Biochemist: The target is a PEBP family protein from Variovorax: MSQTPMSPWLLRWIGLPLRGRRAGDATLACNDPVLAALPQTLALHSDSFKHGHAMNVRQAGIGVGDNLSPELQWDTLPDGATHWALLIEDPDVPLRHAYVHGVASGPASVARLAEGELESYAGARPLPGHGPHRYVFQLFALTQPPDAPSTREQLMPLLRRHAVARGRLDGLFRRDWLRARPVAP

The starting binder is a nanobody of 124 residues: QVQLQQSGGGLVQAGGSLRLSCAASGRTFGIASVGWFRQAPGKEREFVGGIMEIGGITTYADSVRGRFTISRDDAKATVYLQMNSLKPEDTAVYYCATSNDFGLVTSPKDFEIWGQGTQVTVSS

A model of the two together, with the target as the first chain:
């Protein structure tokens, strides 16, 4: 059993007073000055949730859900784009910067990812009691191969240099207790 | 994928001290907490202590509280386990592990990435 003063009930007491403390949107990749100027023309969407709505508990991390990335799809990339990149961030963590939940890339011939297909996906396990968190899926069309970046630090220079279009999809997840109850679709 | 490189460990007399290190390297996605676990022969892996990214909050198993201290050096992406007043029953393989769970987690199944393990042997 936990041998610490930080019981699940006590940890919820940490989350409740921090509800207003969030990294904020400024650190999101899509708000980088270079990337924010790109046309937001990629229609990124999912069959399992609408933008700004709750994701299924299956998308939450191990111990809360099943750690399955959501199904994602988008339109054919613009002419000249050879690849896509995806960056998943939570801007609502009570830290100075948005928290990275996944980095992926692939060729323009791929315009759909099945549920669970992203190996780099780290599902939602936000601070209990902190309120809803946005999980921001940010898609970019690239004119050069991205050389398989695995971190945000590696990805951002490539995006600034080669991205020509972007898309965004927000999924919500809320964790009231250490083990989340299923969220109805 | 993040790799965790552990160092430290070895043989020490009862009452002695050791410091274990756990350095994250490679392609790192965010880390919400780092935990230390240990496993003695024939026993299940047990939680020793952990440190949360939020506030640097530390927690410890009762068996080590007051003797072990966890600290971190963010510039080096390294977490340390300082073990003082070691006892023969502290003898085990020690593991560090990371989790993306912002909740306080203490079960091995809540941690995704594990270091290779470091033997600590405390002789009487």
């Amino acid at each position: 059993m936990s041998q610490t003063p930080m019981s699940p009930w006590l940890l919820r007491w940490i989350g409740l007073p921090l509800r207003g403390r969030r990294a904020g949107d400024a650190t999101l990749a899509c708000n980088d000055p270079v990337l924010a100027a790109l046309p937001q023309t990629l229609a990124l969407h999912s069959d399992s949730f609408k933008h700004g709505h709750a994701m299924n508990v299956r998308q939450a991390g191990i111990g809360v859900g099943d750690n399955l990335s959501p199904e994602l799809q988008w339109d054919t990339l613009p002419d000249g784009a050879t690849h896509w990149a995806l960056l998943i961030e939570d801007p609502d963590v009570p830290l100075r910067h948005a928290y990275v939940h996944g980095v992926a890339s692939g060729p323009a011939s791929v315009a759909r990812l099945a549920e669970g297909e992203l190996e780099s996906y780290a599902g939602a396990r936000p601070l209990p009691g902190h309120g809803p968190h946005r999980y921001v899926f940010q898609l970019f069309a690239l004119t050069q191969p991205p050389d398989a970046p695995s971190t945000r630090e590696q990805l951002m220079p490539l995006l600034r240099r080669h991205a020509v279009a972007r898309g965004r999809l927000d999924g919500l997840f809320r964790r009231d207790w250490l083990r989340a109850r299923p969220v109805a679709p | 994928q993040v790799q965790l490189q552990q160092s430290g460990g070895g043989l020490v007399q009862a009452g002695g001290s050791l410091r274990l290190s756990c350095a994250a390297s490679g392609r790192t996605f965010g880390i919400a907490s780092v935990g230390w676990f240990r496993q003695a022969p024939g026993k299940e892996r047990e939680f020793v202590g952990g440190i949360m990214e939020i506030g640097g909050i530390t927690t410890y198993a009762d068996s080590v509280r007051g003797r072990f201290t966890i600290s971190r050096d963010d510039a080096k992406a390294t977490v340390y386990l300082q073990m003082n007043s070691l006892k023969p029953e502290d003898t085990a393989v020690y593991y560090c592990a990371t989790s993306n769970d912002f909740g306080l987690v203490t079960s091995p199944k809540d941690f995704e990435i594990w270091g290779q393990g470091t033997q600590v042997t405390v002789s009487s």

Where does it sit?

Structural biologist: Its CDR loops meet a largely hydrophobic patch formed by target V93, P94, L95, Y99, P126 and L127. Target R125 and R175 add positive charge, and the target's N-terminal segment contributes M6 and L11. Every structure and binding effect we discuss is computed, not measured. Numbering runs sequentially along each chain and follows no antibody scheme.

Biochemist: The first mutant combines R27Q in CDR1 with G103W in CDR3. What happens?

Structural biologist: Binder R27 grazes target S150 and T151, while G103 lies lightly against target L11, R125, P128, R175 and L178. The pair is expected to hurt badly, and no reliable pose emerges. Tryptophan may overfill the space beside the glycine, though the two substitutions cannot be judged separately.

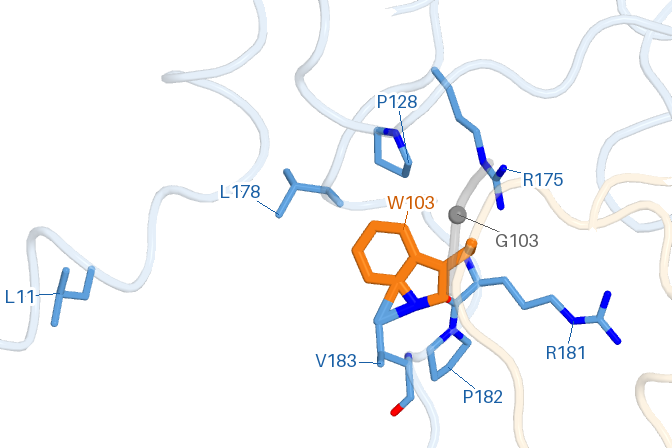
G103W near target L11, P128, R175 and L178, with the old residue gray, the new one orange and the target blue. Only one of the repeated predictions is pictured each time, with dashes for its possible hydrogen bonds; the text goes by what most predictions agree on, which may be fewer bonds.

Biochemist: What about F29I with D101Q?

Structural biologist: F29, in CDR1, brushes target V100, G102 and S120. D101, in CDR3, rests against target R125 and forms a salt bridge with target R175. This mutant comes out far behind the start in the prediction. It has no dependable placement, plausibly because glutamine lacks the charge for that bridge, although losing the aromatic ring could also matter.

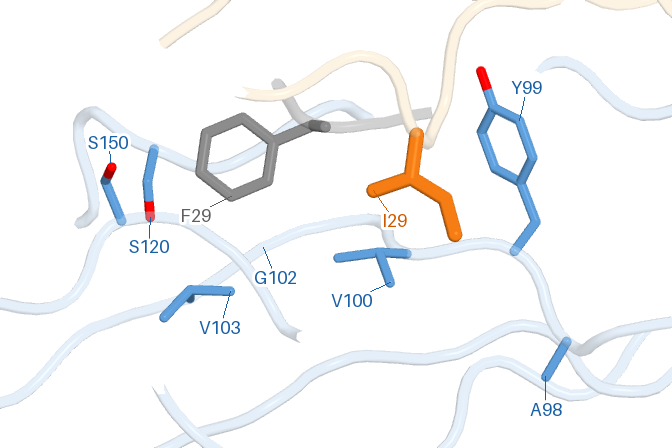
F29I, with the mutant laid onto the earlier pose, near target Y99, V100, G102 and S120.

Biochemist: And I54L in CDR2?

Structural biologist: Binder I54 nestles against target P94 and L127. The substitution is expected to hurt, and the binder's position becomes uncertain. Leucine is similar in size and hydrophobicity, so the fit probably depends on where the side chain branches.

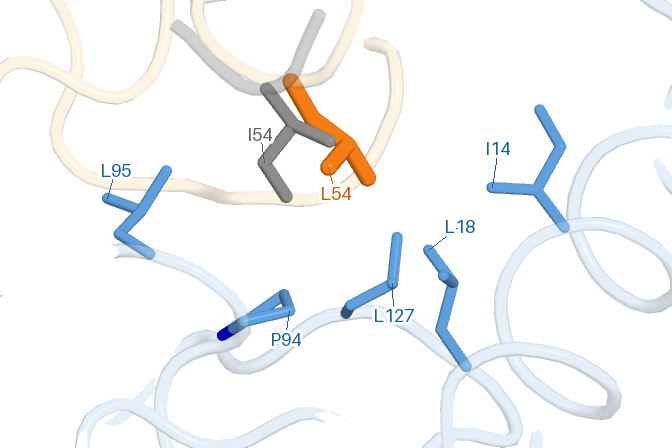
I54L among target I14, L18, P94, L95 and L127.

Biochemist: How does S33T fare?

Structural biologist: This CDR1 serine has no lasting contact with the target. The mutant comes out ahead in the prediction and becomes the working design, on which further substitutions are made. Threonine makes no lasting contact either, so contacts do not explain the gain.

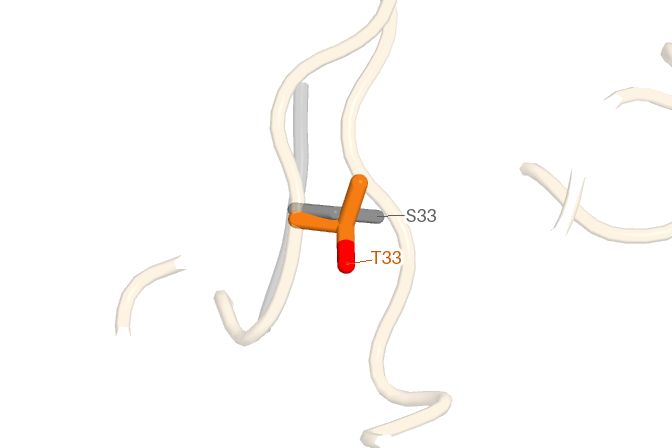
S33T, with no target residue close enough to draw.

Biochemist: Suppose we add F102E and G103Y in CDR3.

Structural biologist: Binder F102 lies among target V93, L95, Y99, P126 and L127, and shares a backbone hydrogen bond with target R125. G103 skims target R125, P128, R175 and L178. Together the substitutions are expected to hurt severely, leaving no trustworthy pose. A carboxylate in hydrophobic surroundings could be responsible, as could a bulky ring replacing glycine.

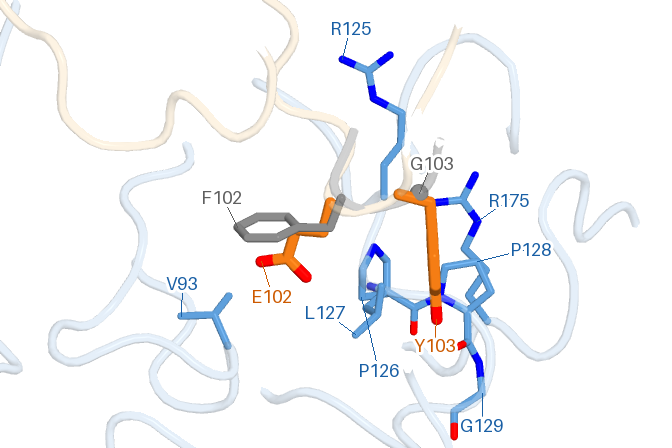
F102E and G103Y, laid onto the earlier pose, near target V93, R125, L127, P128 and R175.

Biochemist: What does L104Y do, further along that loop?

Structural biologist: The binder's leucine leans on target L11. Tyrosine is expected to help, and it joins the working design. It meets the same target residue, so its broad ring may simply cover that hydrophobic surface better.

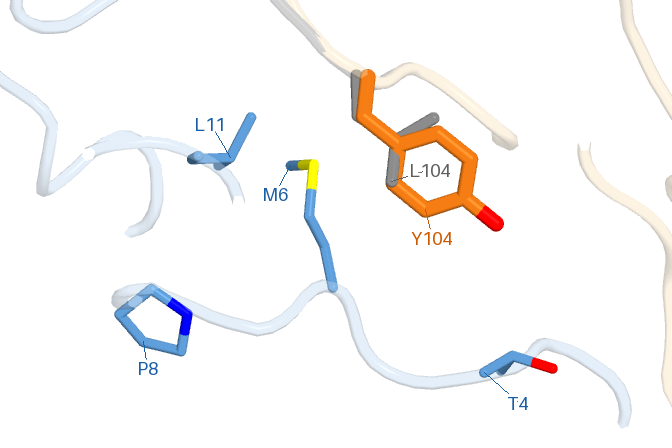
L104Y beside target T4, M6, P8 and L11.

Biochemist: And F102Y?

Structural biologist: The binder's phenylalanine still occupies the patch between target V93, L95, Y99, P126 and L127. Tyrosine comes out far behind in the prediction, with no convincing placement. Only a hydroxyl is added, which suggests that this spot lacks either the room or a hydrogen-bonding partner for it.

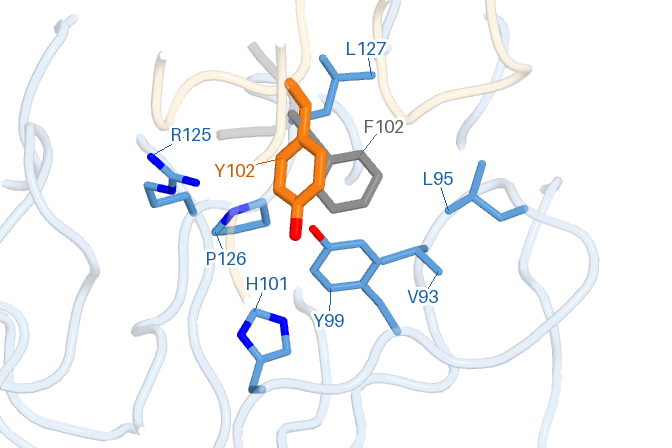
F102Y among target V93, L95, Y99, H101, P126 and L127.

Biochemist: What about A32W in CDR1?

Structural biologist: Binder A32 hydrogen-bonds through its backbone to target Y99. The substitution is expected to hurt greatly, and the complex cannot be modelled with confidence. A backbone bond requires a close approach, which a large indole probably obstructs.

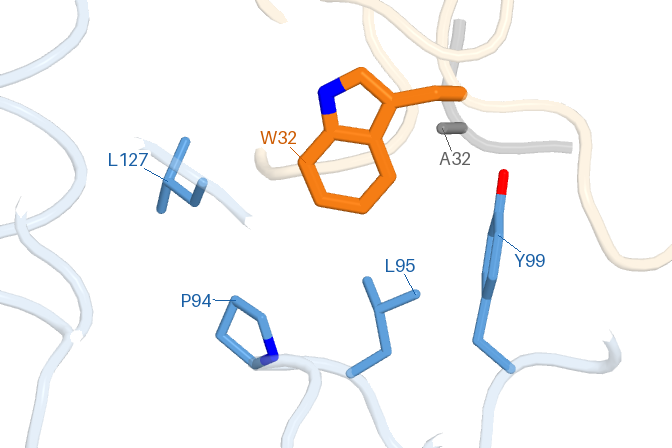
A32W near target P94, L95, Y99 and L127.

Biochemist: How about G55L in CDR2?

Structural biologist: That glycine makes no consistent contact with the target. Leucine comes out ahead in the prediction and is kept alongside S33T and L104Y. It just reaches target T4 and R21, perhaps covering a little extra surface, though such light contacts are thin evidence.

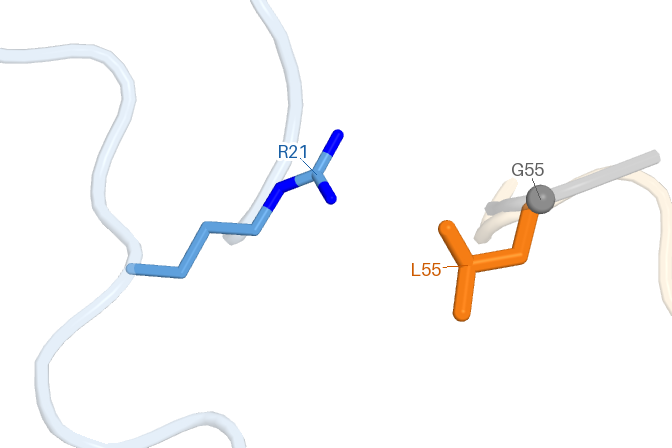
G55L beside target R21.

Biochemist: Does V34M change anything?

Structural biologist: V34, in CDR1, has no persistent target contact. The mutant comes out about level in the prediction, so valine stays. Methionine does not engage the target either. Elsewhere, binder N100 trades a hydrogen bond with target R125 for one with target Y99, possibly an even exchange.

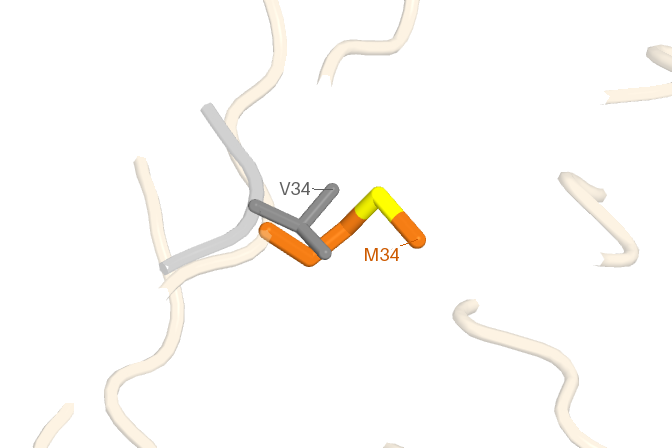
V34M, with no target residue near enough to show.

Biochemist: What happens with R27D?

Structural biologist: In the working design, R27 only grazes target S150. Aspartate is expected to hurt substantially. It settles against target T151 and the binder's pose shifts. A short, negatively charged side chain may favor a placement that suits the rest of the interface less well.

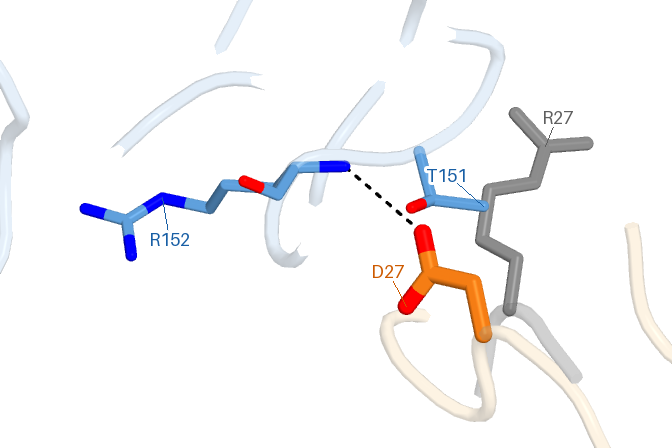
R27D near target T151 and R152, with the old binder laid onto the new pose.

Biochemist: And D101E?

Structural biologist: Binder D101 lies against target R125 and pairs with target R175. Glutamate comes out far behind in the prediction. Yet it keeps the packing and forms salt bridges with both arginines. Binder N100 also gains contacts with target G123 and R125, and binder D110 a salt bridge with that arginine. These contacts do not explain the loss, though the longer, more flexible side chain might fit less comfortably.

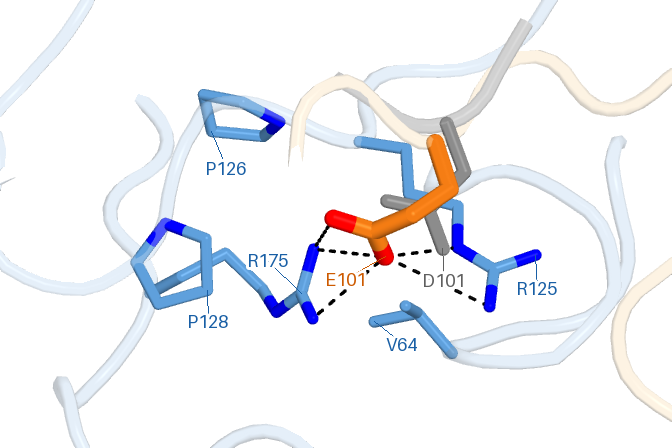
D101E near target V64, R125, P126, P128 and R175.

Biochemist: What about T58R together with D101N?

Structural biologist: T58, in CDR2, touches target Q3 and makes backbone hydrogen bonds with target T4 and M6, while D101 holds its salt bridge to target R175. The combination is expected to hurt heavily and gives no reliable pose. Asparagine gives up the charge, and arginine might disturb the backbone pairing. Either could account for it.

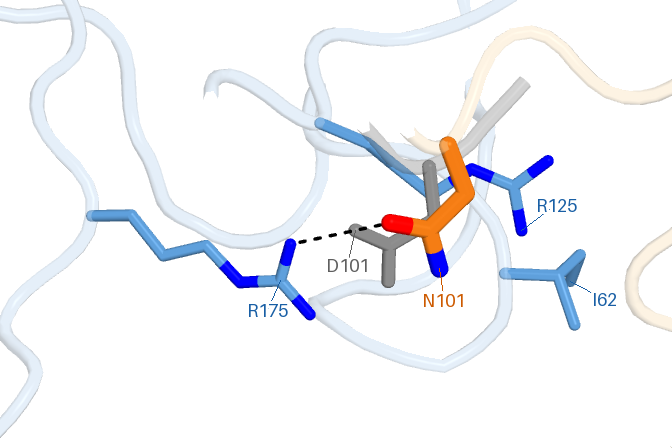
D101N near target I62, R125 and R175.

Biochemist: How does F102A fare?

Structural biologist: The binder's ring spans target V93, L95, Y99, P126 and L127. In the prediction, alanine comes out far behind. It retains only the contact with target L127 and the backbone bond to target R125. The pose shifts, binder F29 leaves target V100, and binder G56 and T58 lose their backbone bonds to target T4. The ring therefore seems to help position the other loops too.

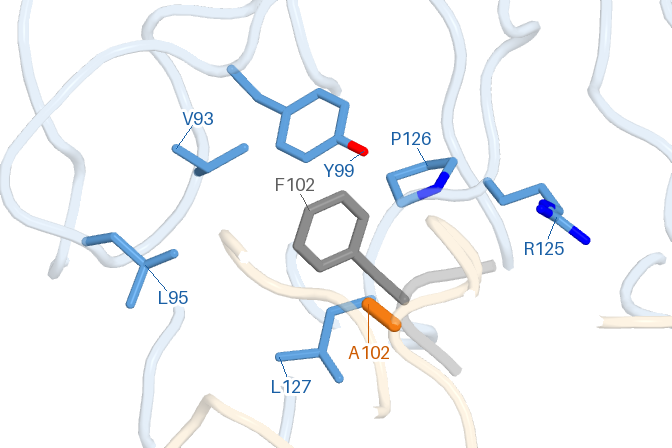
F102A among target V93, L95, Y99, R125, P126 and L127.

Biochemist: And Y104W?

Structural biologist: Binder Y104 now rests on target P8 and L11. Tryptophan is expected to make little difference, so tyrosine remains. The new ring keeps only target L11. Meanwhile binder T59 gains a hydrogen bond to the backbone of target M6, binder D110 pairs with target R179, and binder N100 switches from target R125 to Y99. The gains and losses may cancel.

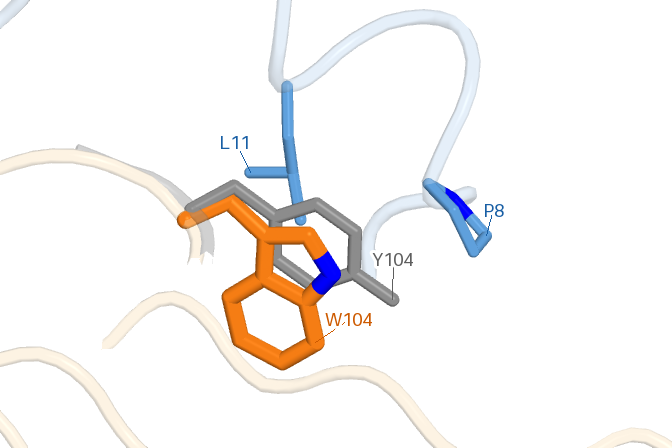
Y104W beside target P8 and L11.

Biochemist: What do R27L and K109E do together?

Structural biologist: R27 brushes target S150, and K109, in CDR3, brushes target I62. This mutant comes out ahead in the prediction and becomes the working design. L27 lightly meets target T151, and E109 has no stable contact. Binder F29 gains packing against target S120, Y121 and A122, while binder N100 loses its bond to target R125. CDR1 may settle better, or less positive charge may suit a site bearing arginines, but neither substitution can take the credit alone.

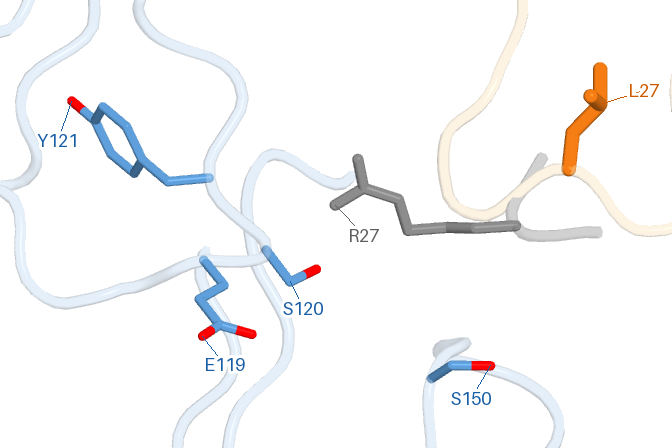
R27L near target E119, S120, Y121 and S150.

Biochemist: What about T58S with F102L?

Structural biologist: T58 lies along target Q3, T4 and M6, and F102 fills the hydrophobic patch. The pair is expected to hurt considerably. Serine only skims the target's N-terminal segment. Leucine keeps target V93, P126, L127 and the backbone bond to R125, but misses L95 and Y99. Binder F29 and G56 also lose contacts, although binder N100 and D110 gain hydrogen bonds to target R125. Both sites appear to loosen, so the blame may be shared.

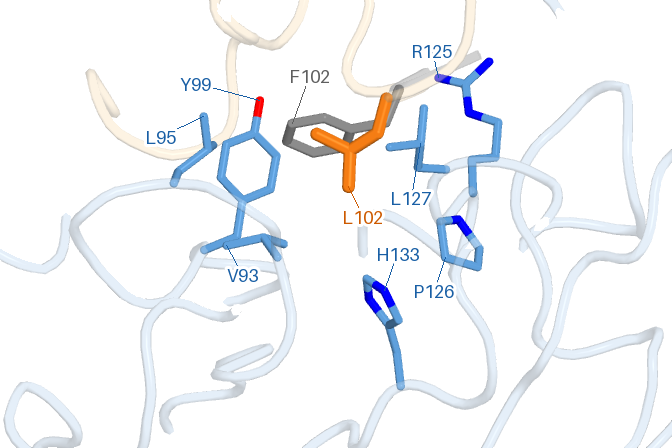
F102L among target V93, L95, Y99, P126 and L127.

Biochemist: And F102V on its own?

Structural biologist: Again, the binder's phenylalanine touches target V93, L95, Y99, P126 and L127. Valine comes out far behind in the prediction, without a credible pose. Its short, branched side chain probably cannot span the surface that the flat ring covers.

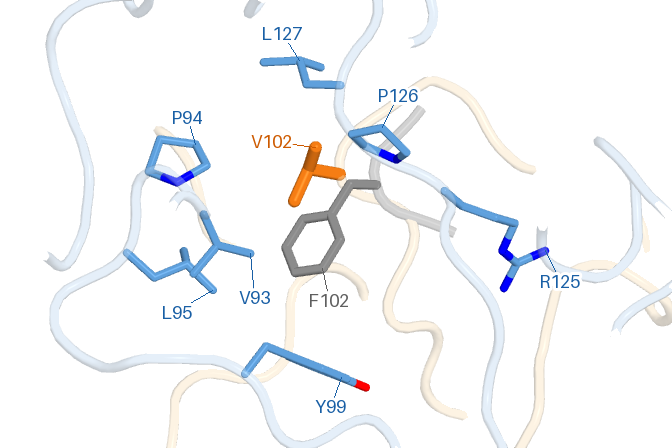
F102V among target V93, P94, L95, Y99, P126 and L127.

Biochemist: Which design is best overall?

Structural biologist: The one carrying R27L, S33T, G55L, L104Y and K109E. It comes out far ahead of the start in the prediction, with a confidently modelled interface.

Its sequence is: QVQLQQSGGGLVQAGGSLRLSCAASGLTFGIATVGWFRQAPGKEREFVGGIMEILGITTYADSVRGRFTISRDDAKATVYLQMNSLKPEDTAVYYCATSNDFGYVTSPEDFEIWGQGTQVTVSS

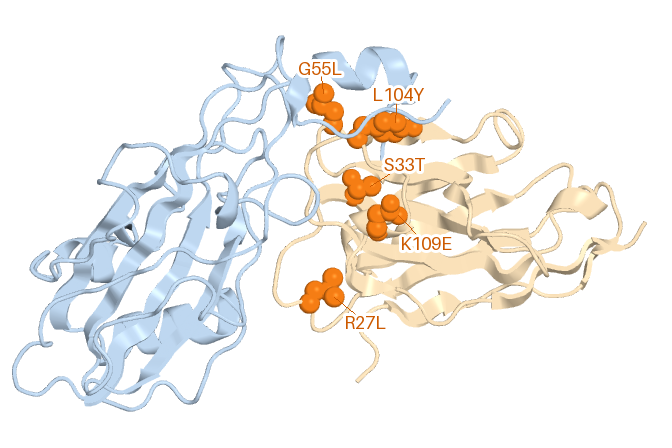
The final complex, with the target pale blue, the binder pale orange and side chains that differ from the start as orange spheres.

Biochemist: So what does this target want from a binder?

Structural biologist: In CDR3, the predictions favor phenylalanine at 102, set among target V93, L95, Y99, P126 and L127. Beside it they favor aspartate at 101, paired with target R175, where even glutamate falls far behind. Position 104 suits an aromatic ring over target L11, with tyrosine and tryptophan about equal.

In CDR2, they favor isoleucine at 54 against target P94 and L127, and leucine over glycine at 55. The backbone of binder G56 and T58 pairs with the target's N-terminal segment. In CDR1, F29 lies against target V100, H101 and S120 through A122, the backbone of G30 bonds to target Y99, and threonine is preferred to serine at 33. Binder L27 and E109 are supported only as a pair.

The predictions argue against shrinking binder F102 or adding a hydroxyl to it, against tryptophan at 32, and against aspartate at 27. Neutralizing binder D101 or enlarging G103 also looks risky, though that evidence comes only from double mutants.